# Interface review of a minibinder for a Thermoflavimicrobium DUF2487 family protein

The target is a DUF2487 family protein from Thermoflavimicrobium.

Target sequence: MGIMRLMDMNTTEWQQFAPYIDTLCIPISSFSLQEKQLNRLQAQRVEQITKRFEKKLMGRVLLLPPISYVGKDSSVFLSYLNEVMTDLSQLSFHYLILVIDGQYKYIEEVDLTHLSFMDSVVHMVPTIEAELDEAAKEEMIDQEIMKLYNKTLKIWQTNI

Starting binder sequence: MTPEELWEAYQEARRRFIEETKEEMKGMSEEEREEFEKEQPEEPAQFRREFDRLLKEVMEKEQ

Predicted starting complex, target first:
């Protein structure tokens, strides 16, 4: 029983499952080391969501490593993302799923209509407040996973 | 049936097909495997299409 994550697959698993995989999932999240403080909590949540999401749809979704940007120029990051997605759209994948840390609101405006994917999902993950108890945090993570799952099923059945 | 139950059934069918194909290929020479792989390019797309078709029916009934 394999996991379809680019950084974790072996060559044999890839050869077996690659013909079934038509959906890419790209996490977009960031971290901060300002004043040598480790600010990664939201990035960890995006990671949890995307890994569990991929496991629920194992064998059809390929999870890519996260893309992050710690600079301050949003137009630079949008241009970089556009180039990455344009390049990926030339491969044999039909669907693109972006899972984006909600603090990157400007990425929600990314224009995907010029890409050759059959359909896509742009999912913004809301910030989960640190002061919530752990049960509430886990419930919010579960809700995001189910939203992604349902959005993915919807694009798959819509584009028959 | 729910969409989640359909996905689970699809995963099981796909898993069985992959395992059966691997077992068939164990008995083949390298030349036989190369020829067999050329002749089987459509099955994964067929699995996806059939799942998506059934998924559409299931989701319409839940609505």
């Amino acid at each position: 029983m394999g996991i379809m994550r680019l950084m974790d697959m072996n060559t044999t698993e890839w050869q077996q499952f690659a013909p079934y995989i038509d959906t890419l999932c790209i996490p977009i999240s960031s971290f901060s080391l300002q004043e040598k403080q480790l600010n990664r909590l939201q990035a960890q949540r995006v990671e949890q969501i995307t890994k569990r999401f991929e496991k629920k749809l194992m064998g059809r979704v390929l999870l890519l490593p996260p893309i992050s940007y710690v600079g301050k120029d949003s137009s630079v990051f949008l241009s970089y993302l556009n180039e990455v997605m344009t390049d990926l759209s030339q491969l044999s994948f039909h669907y693109l799923i972006l899972v984006i840390d909600g603090q990157y609101k400007y990425i929600e405006e990314v224009d995907l209509t010029h890409l050759s994917f059959m359909d896509s999902v742009v999912h913004m993950v809301p910030t989960i407040e640190a002061e919530l108890d752990e049960a509430a945090k886990e419930e919010m993570i579960d809700q995001e996973i189910m939203k992604l799952y349902n959005k993915t099923l919807k694009i798959w059945q819509t584009n028959i | 049936m729910t969409p989640e139950e359909l996905w689970e059934a699809y995963q099981e069918a796909r898993r069985r097909f992959i395992e059966e194909t691997k077992e068939e290929m164990k008995g083949m020479s390298e030349e036989e495997r190369e020829e067999f792989e050329k002749e089987q390019p459509e099955e994964p797309a067929q699995f996806r299409r059939e799942f998506d078709r059934l998924l559409k029916e299931v989701m319409e009934k839940e609505q």

All structures and effects on binding here come from a structure prediction model, so they are plausible estimates rather than measurements.

## Binder side chains around target R60

The first mutant carries the binder swaps W7V and Y10F, and it is far inferior to the starting design by the score. On binder helix 1, W7 hydrogen-bonds to the backbone of target K56 and lies against L57, R60 and W156, while binder Y10 only grazes target Y20. The mutant cannot be placed reliably on the target. Losing the large indole ring and its hydrogen bond is the likelier cause, though the swaps are not separated. The starting design remains the incumbent, the best so far, on which the next mutant is built.

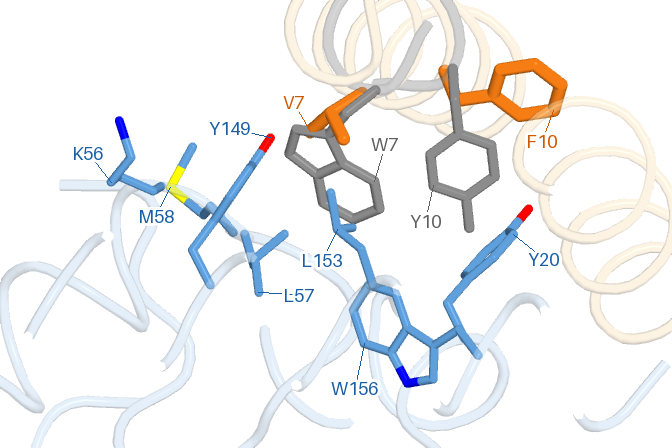
W7V and Y10F near target Y20, K56, L57 and W156, with old side chains in gray, new ones in orange and target residues in blue. Dashes in these pictures mark polar contacts in a single prediction; the text counts only contacts that most of the models share.

R48K, on binder helix 2, is predicted to diminish binding. The arginine forms a salt bridge with target D22, hydrogen-bonds to the P19 backbone and rests against D22 and R60, despite sharing the latter's charge. Lysine keeps the bridge and the hydrogen bond but leans on target Y20 instead. Positive charge alone seems insufficient, and arginine's flat guanidinium group may fit this spot better.

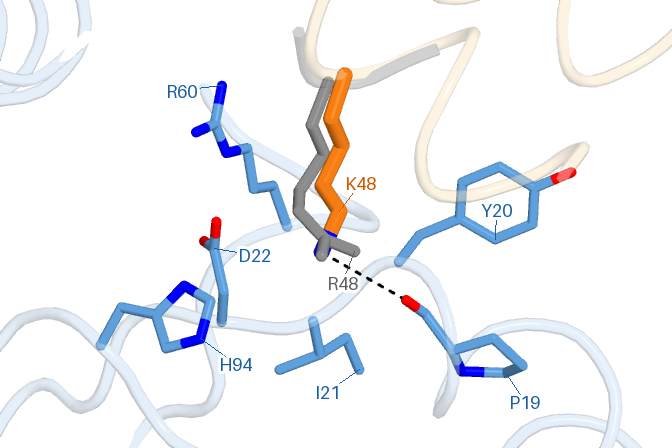
R48K beside target P19, Y20, D22 and R60.

Pairing R48E with K56R on the binder is predicted to diminish binding sharply, and no dependable bound arrangement emerges. Glutamate puts a negative charge where target D22 had a positive partner, so repulsion is a reasonable explanation. The swap at binder K56, which lies against target Q157 and I160, conserves charge but may also contribute.

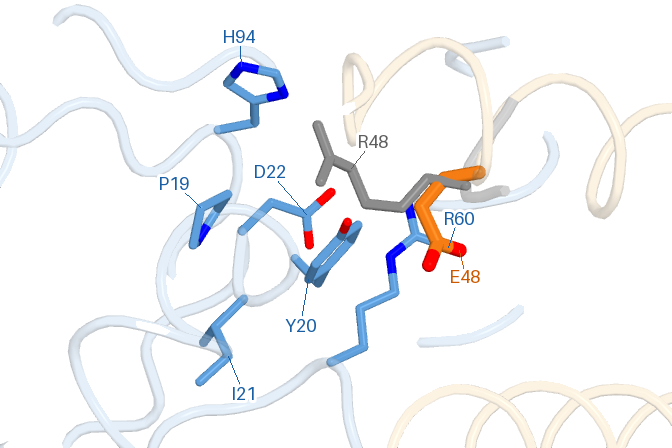
R48E with target P19, D22 and R60.

## The surface around target P19 and Y20

With R14N and I18D on helix 1, the mutant is far inferior by the score. Binder R14 lies along target Y20 and G59 and hydrogen-bonds to the backbones of M58 and G59, while binder I18 covers target Q16, F17 and Y20. The model finds no convincing placement for the mutant. Short polar side chains probably cover this aromatic patch poorly, and burying an aspartate there would be costly.

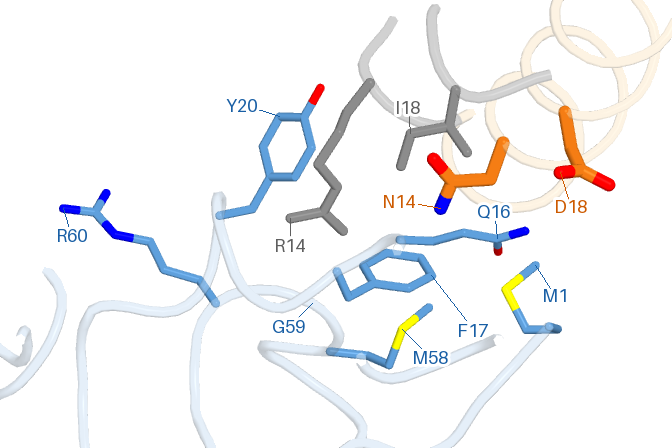
R14N and I18D, overlaid on the earlier design's pose, near target Q16, F17, Y20, M58 and G59.

R14M together with P41Y is predicted to boost binding, and this mutant becomes the incumbent. Binder M14 gives up arginine's backbone hydrogen bonds but still rests on target Y20 and G59, suggesting that a long nonpolar chain is enough there. On helix 2, Y41 reaches target P19, whereas the proline had no lasting contact. Binder R48 also gains a hydrogen bond to the target Y20 backbone. Either swap, or both, could account for the gain.

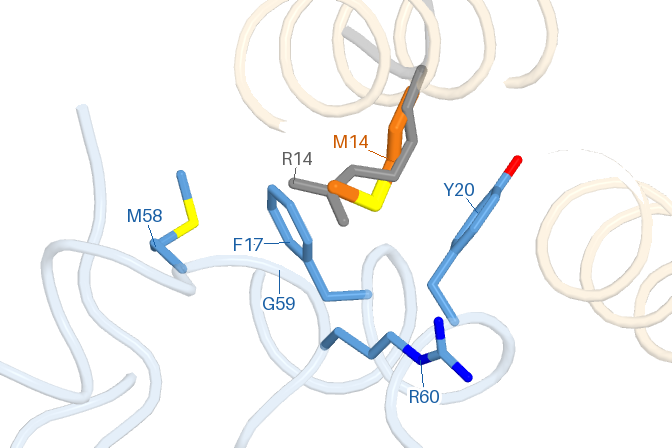
R14M beside target F17, Y20, M58 and G59.

The combination of E4N, R48F and D52A is far inferior to the new incumbent by the score. It removes the salt bridges from binder R48 to target D22 and from binder D52 to target R60, and it alters binder E4, which here touches target Y149. The modelled complex is too uncertain to show new contacts. The missing charge pairs are the natural suspects, although no swap is tested alone.

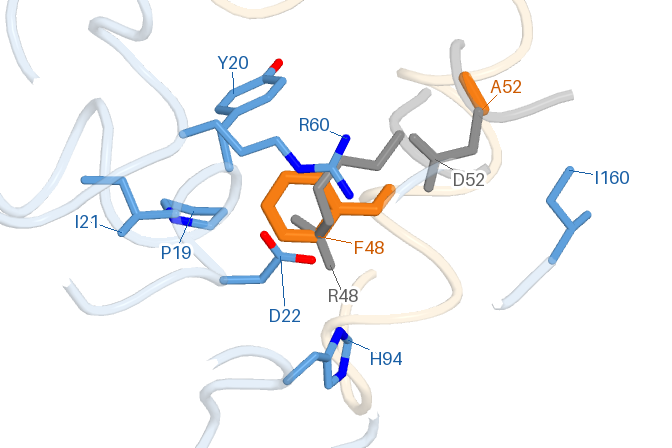
R48F and D52A, superimposed on the earlier design's pose, with target P19, D22, R60 and I160.

P44A alone is superior by the score and is carried forward. Alanine sits against target P19 and Y20 just as proline did, and binder R48 loses its hydrogen bond to the Y20 backbone, so the contacts do not explain the gain. Alanine may simply suit helix 2 better while staying small enough for a close approach.

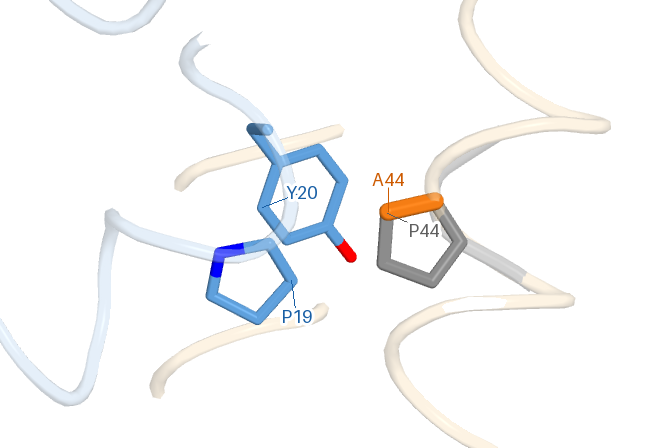
P44A against target P19 and Y20.

Swapping in I18Y, A44V and K56M on the binder is predicted to diminish binding greatly, and leaves no trustworthy model of the complex. Binder I18 and A44 both border target Y20, and both become bulkier, so crowding is plausible. The effect of replacing binder K56, next to target Q157 and I160, cannot be separated from theirs.

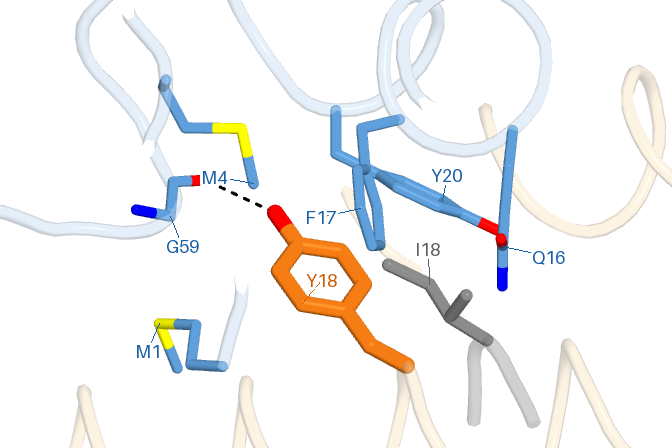
I18Y near target Q16, F17 and Y20.

## The target's C-terminal helix and the backbone near L57

K56E and M59L, toward the end of binder helix 2, give a mutant that is inferior by the score. Binder E56 keeps the lysine's contact with target I160 but loses Q157, and binder L59 keeps the methionine's contact with Q157 but loses K154. Both replacements are shorter, which suggests that reach matters along this edge.

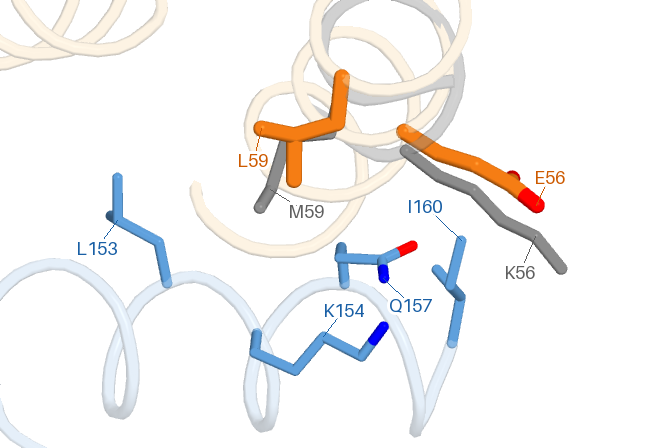
M59L and K56E alongside target L153, K154, Q157 and I160.

A mutant with E4D, W7Y and Y10F is predicted to diminish binding. Binder Y7 still lies against target L57 and W156, but it loses R60 and hydrogen-bonds to the L57 and M58 backbone instead of that of target K56. Binder D4 gains a hydrogen bond to target Y149, and F10 loses the tyrosine's faint contact with target Y20. The new hydrogen bonds may not repay the reduced ring coverage.

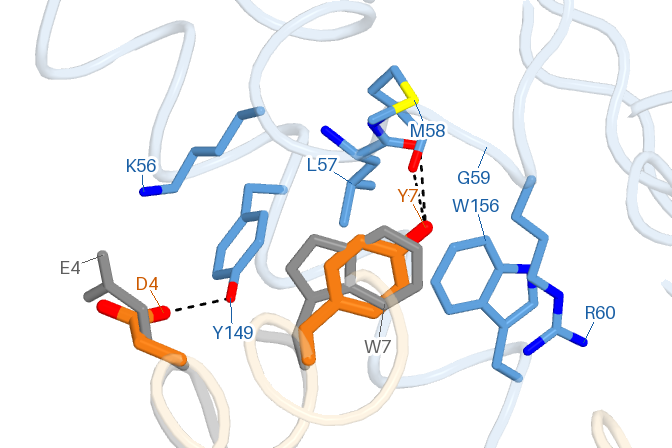
W7Y and E4D among target K56, L57, M58, Y149 and W156.

When W7Y comes with the binder swaps F17H and F47L, the score is about level, and the incumbent stays. Y7 makes the same contacts as in the previous mutant. Binder H17 brushes target Y20 and L47 rests on it, as the phenylalanines did, while binder R48 regains its hydrogen bond to the Y20 backbone. Tyrosine at position 7 thus appears tolerable in some combinations.

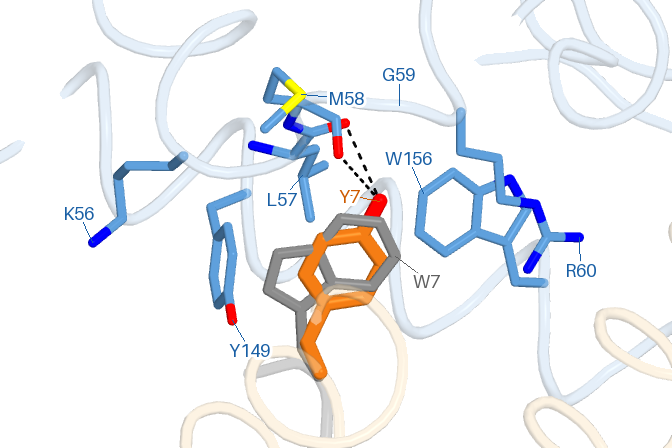
W7Y with target L57, M58, R60 and W156.

E4D, Y10F and K22E together leave predicted binding essentially unchanged, and the mutant is set aside. Binder D4 again hydrogen-bonds to target Y149, F10 has no stable partner, and E22 forms a hydrogen bond with target Q16, which the lysine merely rested against. This hints that W7Y contributed to the earlier loss alongside E4D and Y10F, unless K22E is masking a cost here.

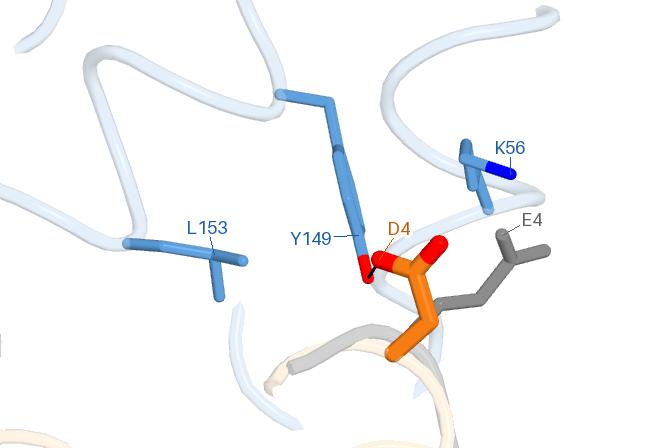
E4D near target K56, Y149 and L153.

## The patch at target F17 and M58

The binder swaps R15M, F17H and K22E are predicted to boost binding, and all three pass into the incumbent. Binder R15 only skimmed target M1, whereas M15 settles against target F17 and M58. Binder E22 both touches and hydrogen-bonds to target Q16, and H17 remains at the fringe of target Y20. A flexible nonpolar side chain suits the patch that M15 meets, and the other two swaps have each appeared in neutral mutants. R15M is therefore a plausible source of the gain, but no mutant isolates it.

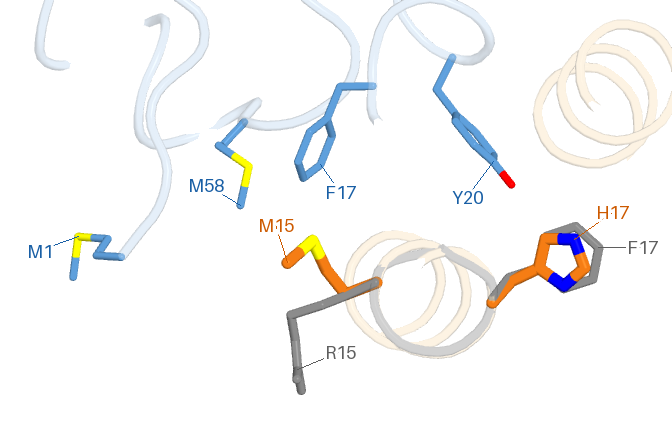
Binder swaps R15M and F17H with target M1, F17, Y20 and M58.

## Around target W156 and the interface rim

Y41A with D52M is far inferior by the score. Binder Y41 covers target A18 and P19, while alanine hardly reaches P19. Binder M52 gives up the salt bridge to target R60 and the contacts with W156 and I160, meeting N159 instead. Nearby, binder K56 loses target Q157 and I160, although binder L55 picks up W156. Helix 2 appears to lose support at both ends, and either swap could be responsible.

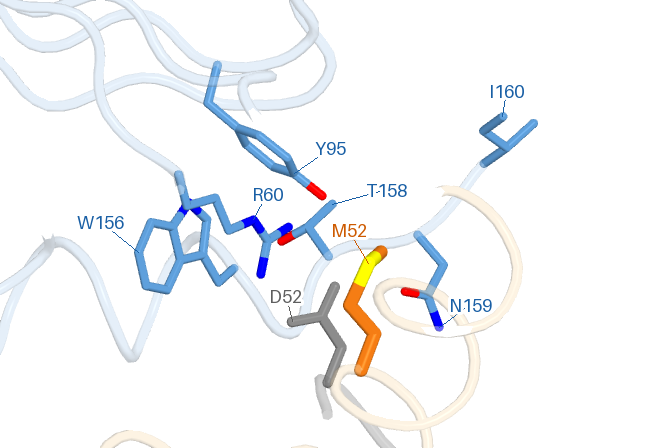
D52M beside target R60, W156, N159 and I160.

Predicted binding holds about steady with E4D and G27S, so neither is kept. Binder D4 trades the glutamate's salt bridge with target K56 for a hydrogen bond and contact with Y149, apparently an even exchange. Position 27 has no persistent target contact in either form, and binder E22 sits less closely against target Q16.

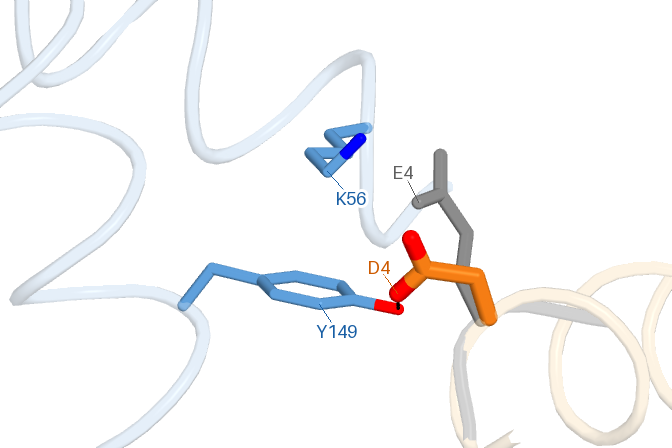
E4D with target K56 and Y149.

Combining E4D, W7H and F47L is predicted to diminish binding severely. Binder H7 retains only the contact with target L57, losing R60, W156 and the hydrogen bond to the target K56 backbone. Binder D4 again finds target Y149, and L47 still meets target Y20. Because E4D and F47L each occur in neutral mutants, the likeliest reading is that histidine is too small and polar to stand in for tryptophan.

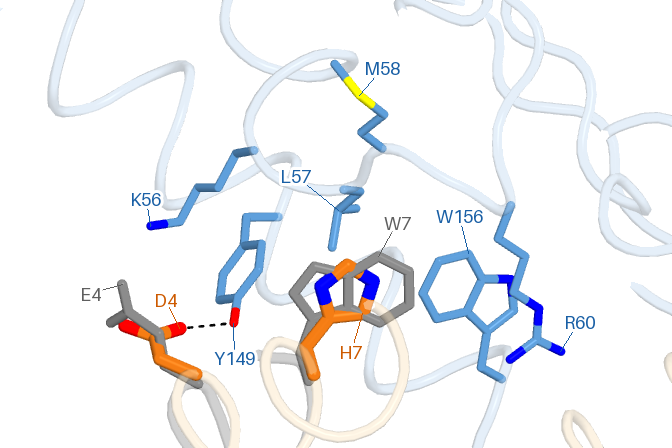
W7H and E4D among target K56, L57, R60, Y149 and W156.

E62L is roughly tied with the incumbent by the score and is not adopted. Neither side chain at this position, near the binder's C terminus, engages the target steadily. Elsewhere, binder M14 gains contact with target F17 and binder M59 with target K154, without evident benefit.

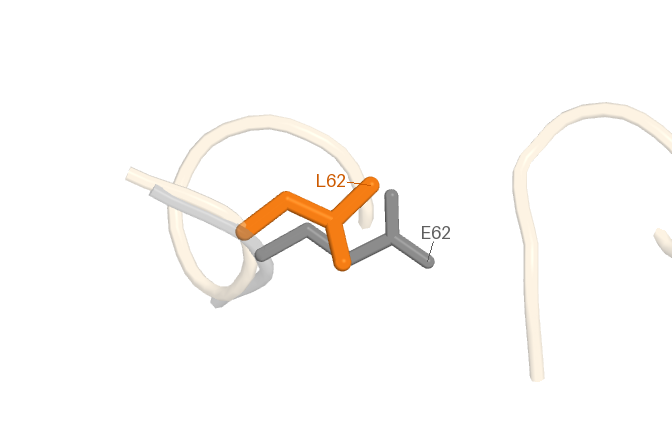
E62L, with no target residue near enough to be drawn.

The mutant bearing E4D, W7Y and D52N is inferior by the score. Binder N52 hydrogen-bonds to target R60 and the W156 backbone and still touches W156, but the salt bridge and the I160 contact are gone. Binder Y7 again shifts its hydrogen bonding to target L57 and M58 and loses R60, while binder D4 bonds to target Y149. Looser engagement of R60 from positions 7 and 52 together may explain the decline.

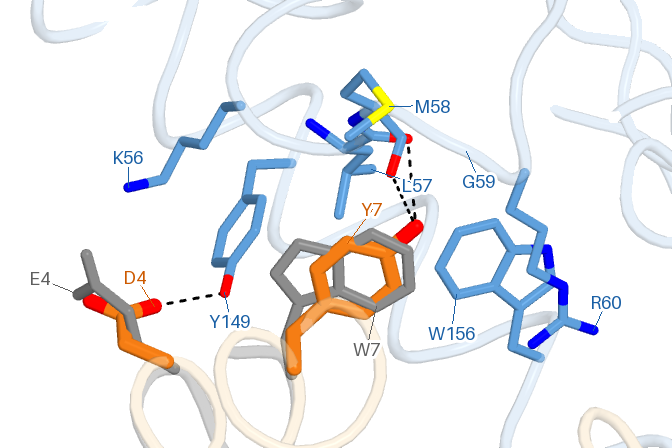
W7Y and E4D near target L57, M58, R60, Y149 and W156.

R48K paired with F51M is predicted to diminish binding. Binder K48 preserves the salt bridge to target D22 and the hydrogen bond to the P19 backbone, and lies against Y20 and R60. Binder M51 loses the phenylalanine's contact with target W156 and only grazes R60. Since R48K is already unfavorable alone, any added cost of losing the aromatic ring is uncertain.

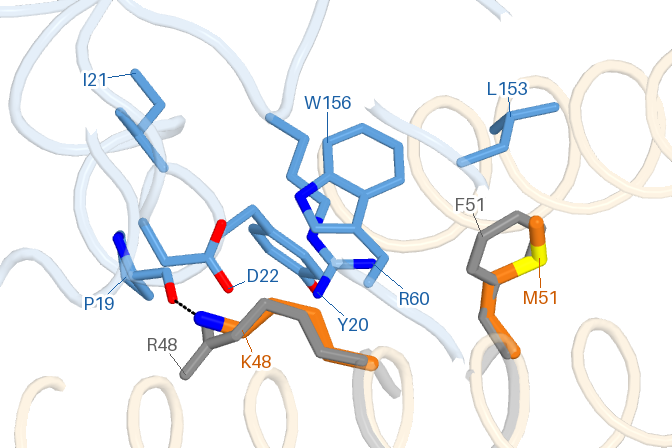
R48K and F51M with target P19, Y20, D22, R60 and W156.

## The whole interface

The best design overall carries R14M, R15M, F17H, K22E, P41Y and P44A. It is far superior to the starting design by the score, and its interface is predicted with confidence.

Final binder sequence: MTPEELWEAYQEAMMRHIEETEEEMKGMSEEEREEFEKEQYEEAAQFRREFDRLLKEVMEKEQ

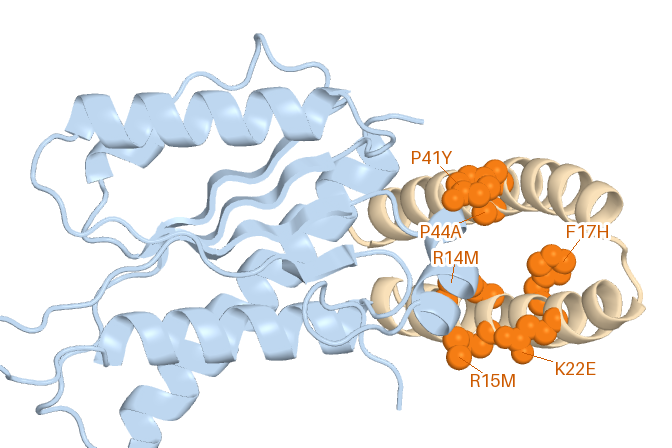
The final complex, with the target in pale blue, the binder in pale orange and side chains that differ from the start as orange spheres.

On binder helix 1, the predictions favor a large aromatic hydrogen-bond donor at position 7, spanning target L57, R60 and W156. Tryptophan is the safest choice, tyrosine is tolerated in one combination, and mutants with valine or histidine fare very poorly. Binder Q11, never varied, hydrogen-bonds to the target M58 backbone. Farther along, the favored set is nonpolar, with methionines at 14 and 15 and isoleucine at 18 covering target F17, Y20, M58 and G59. Short polar residues at 14 and 18, or added bulk at 18 and 44, appear only in combinations with large predicted losses.

On helix 2, the predictions favor tyrosine at 41 over target A18 and P19, a small alanine at 44, arginine at 48 facing target D22, and aspartate at 52 facing target R60. These salt bridges are best left intact, since even lysine at 48 is inferior by the score, as is every mutant that alters 52. Keeping an aromatic ring at 51 and long side chains at 56 and 59 is also favored, though that evidence comes only from combined swaps. Binder positions 4, 10 and 47 appear to accept conservative changes, while the swaps tried at 27 and 62, away from the target, offer no predicted gain.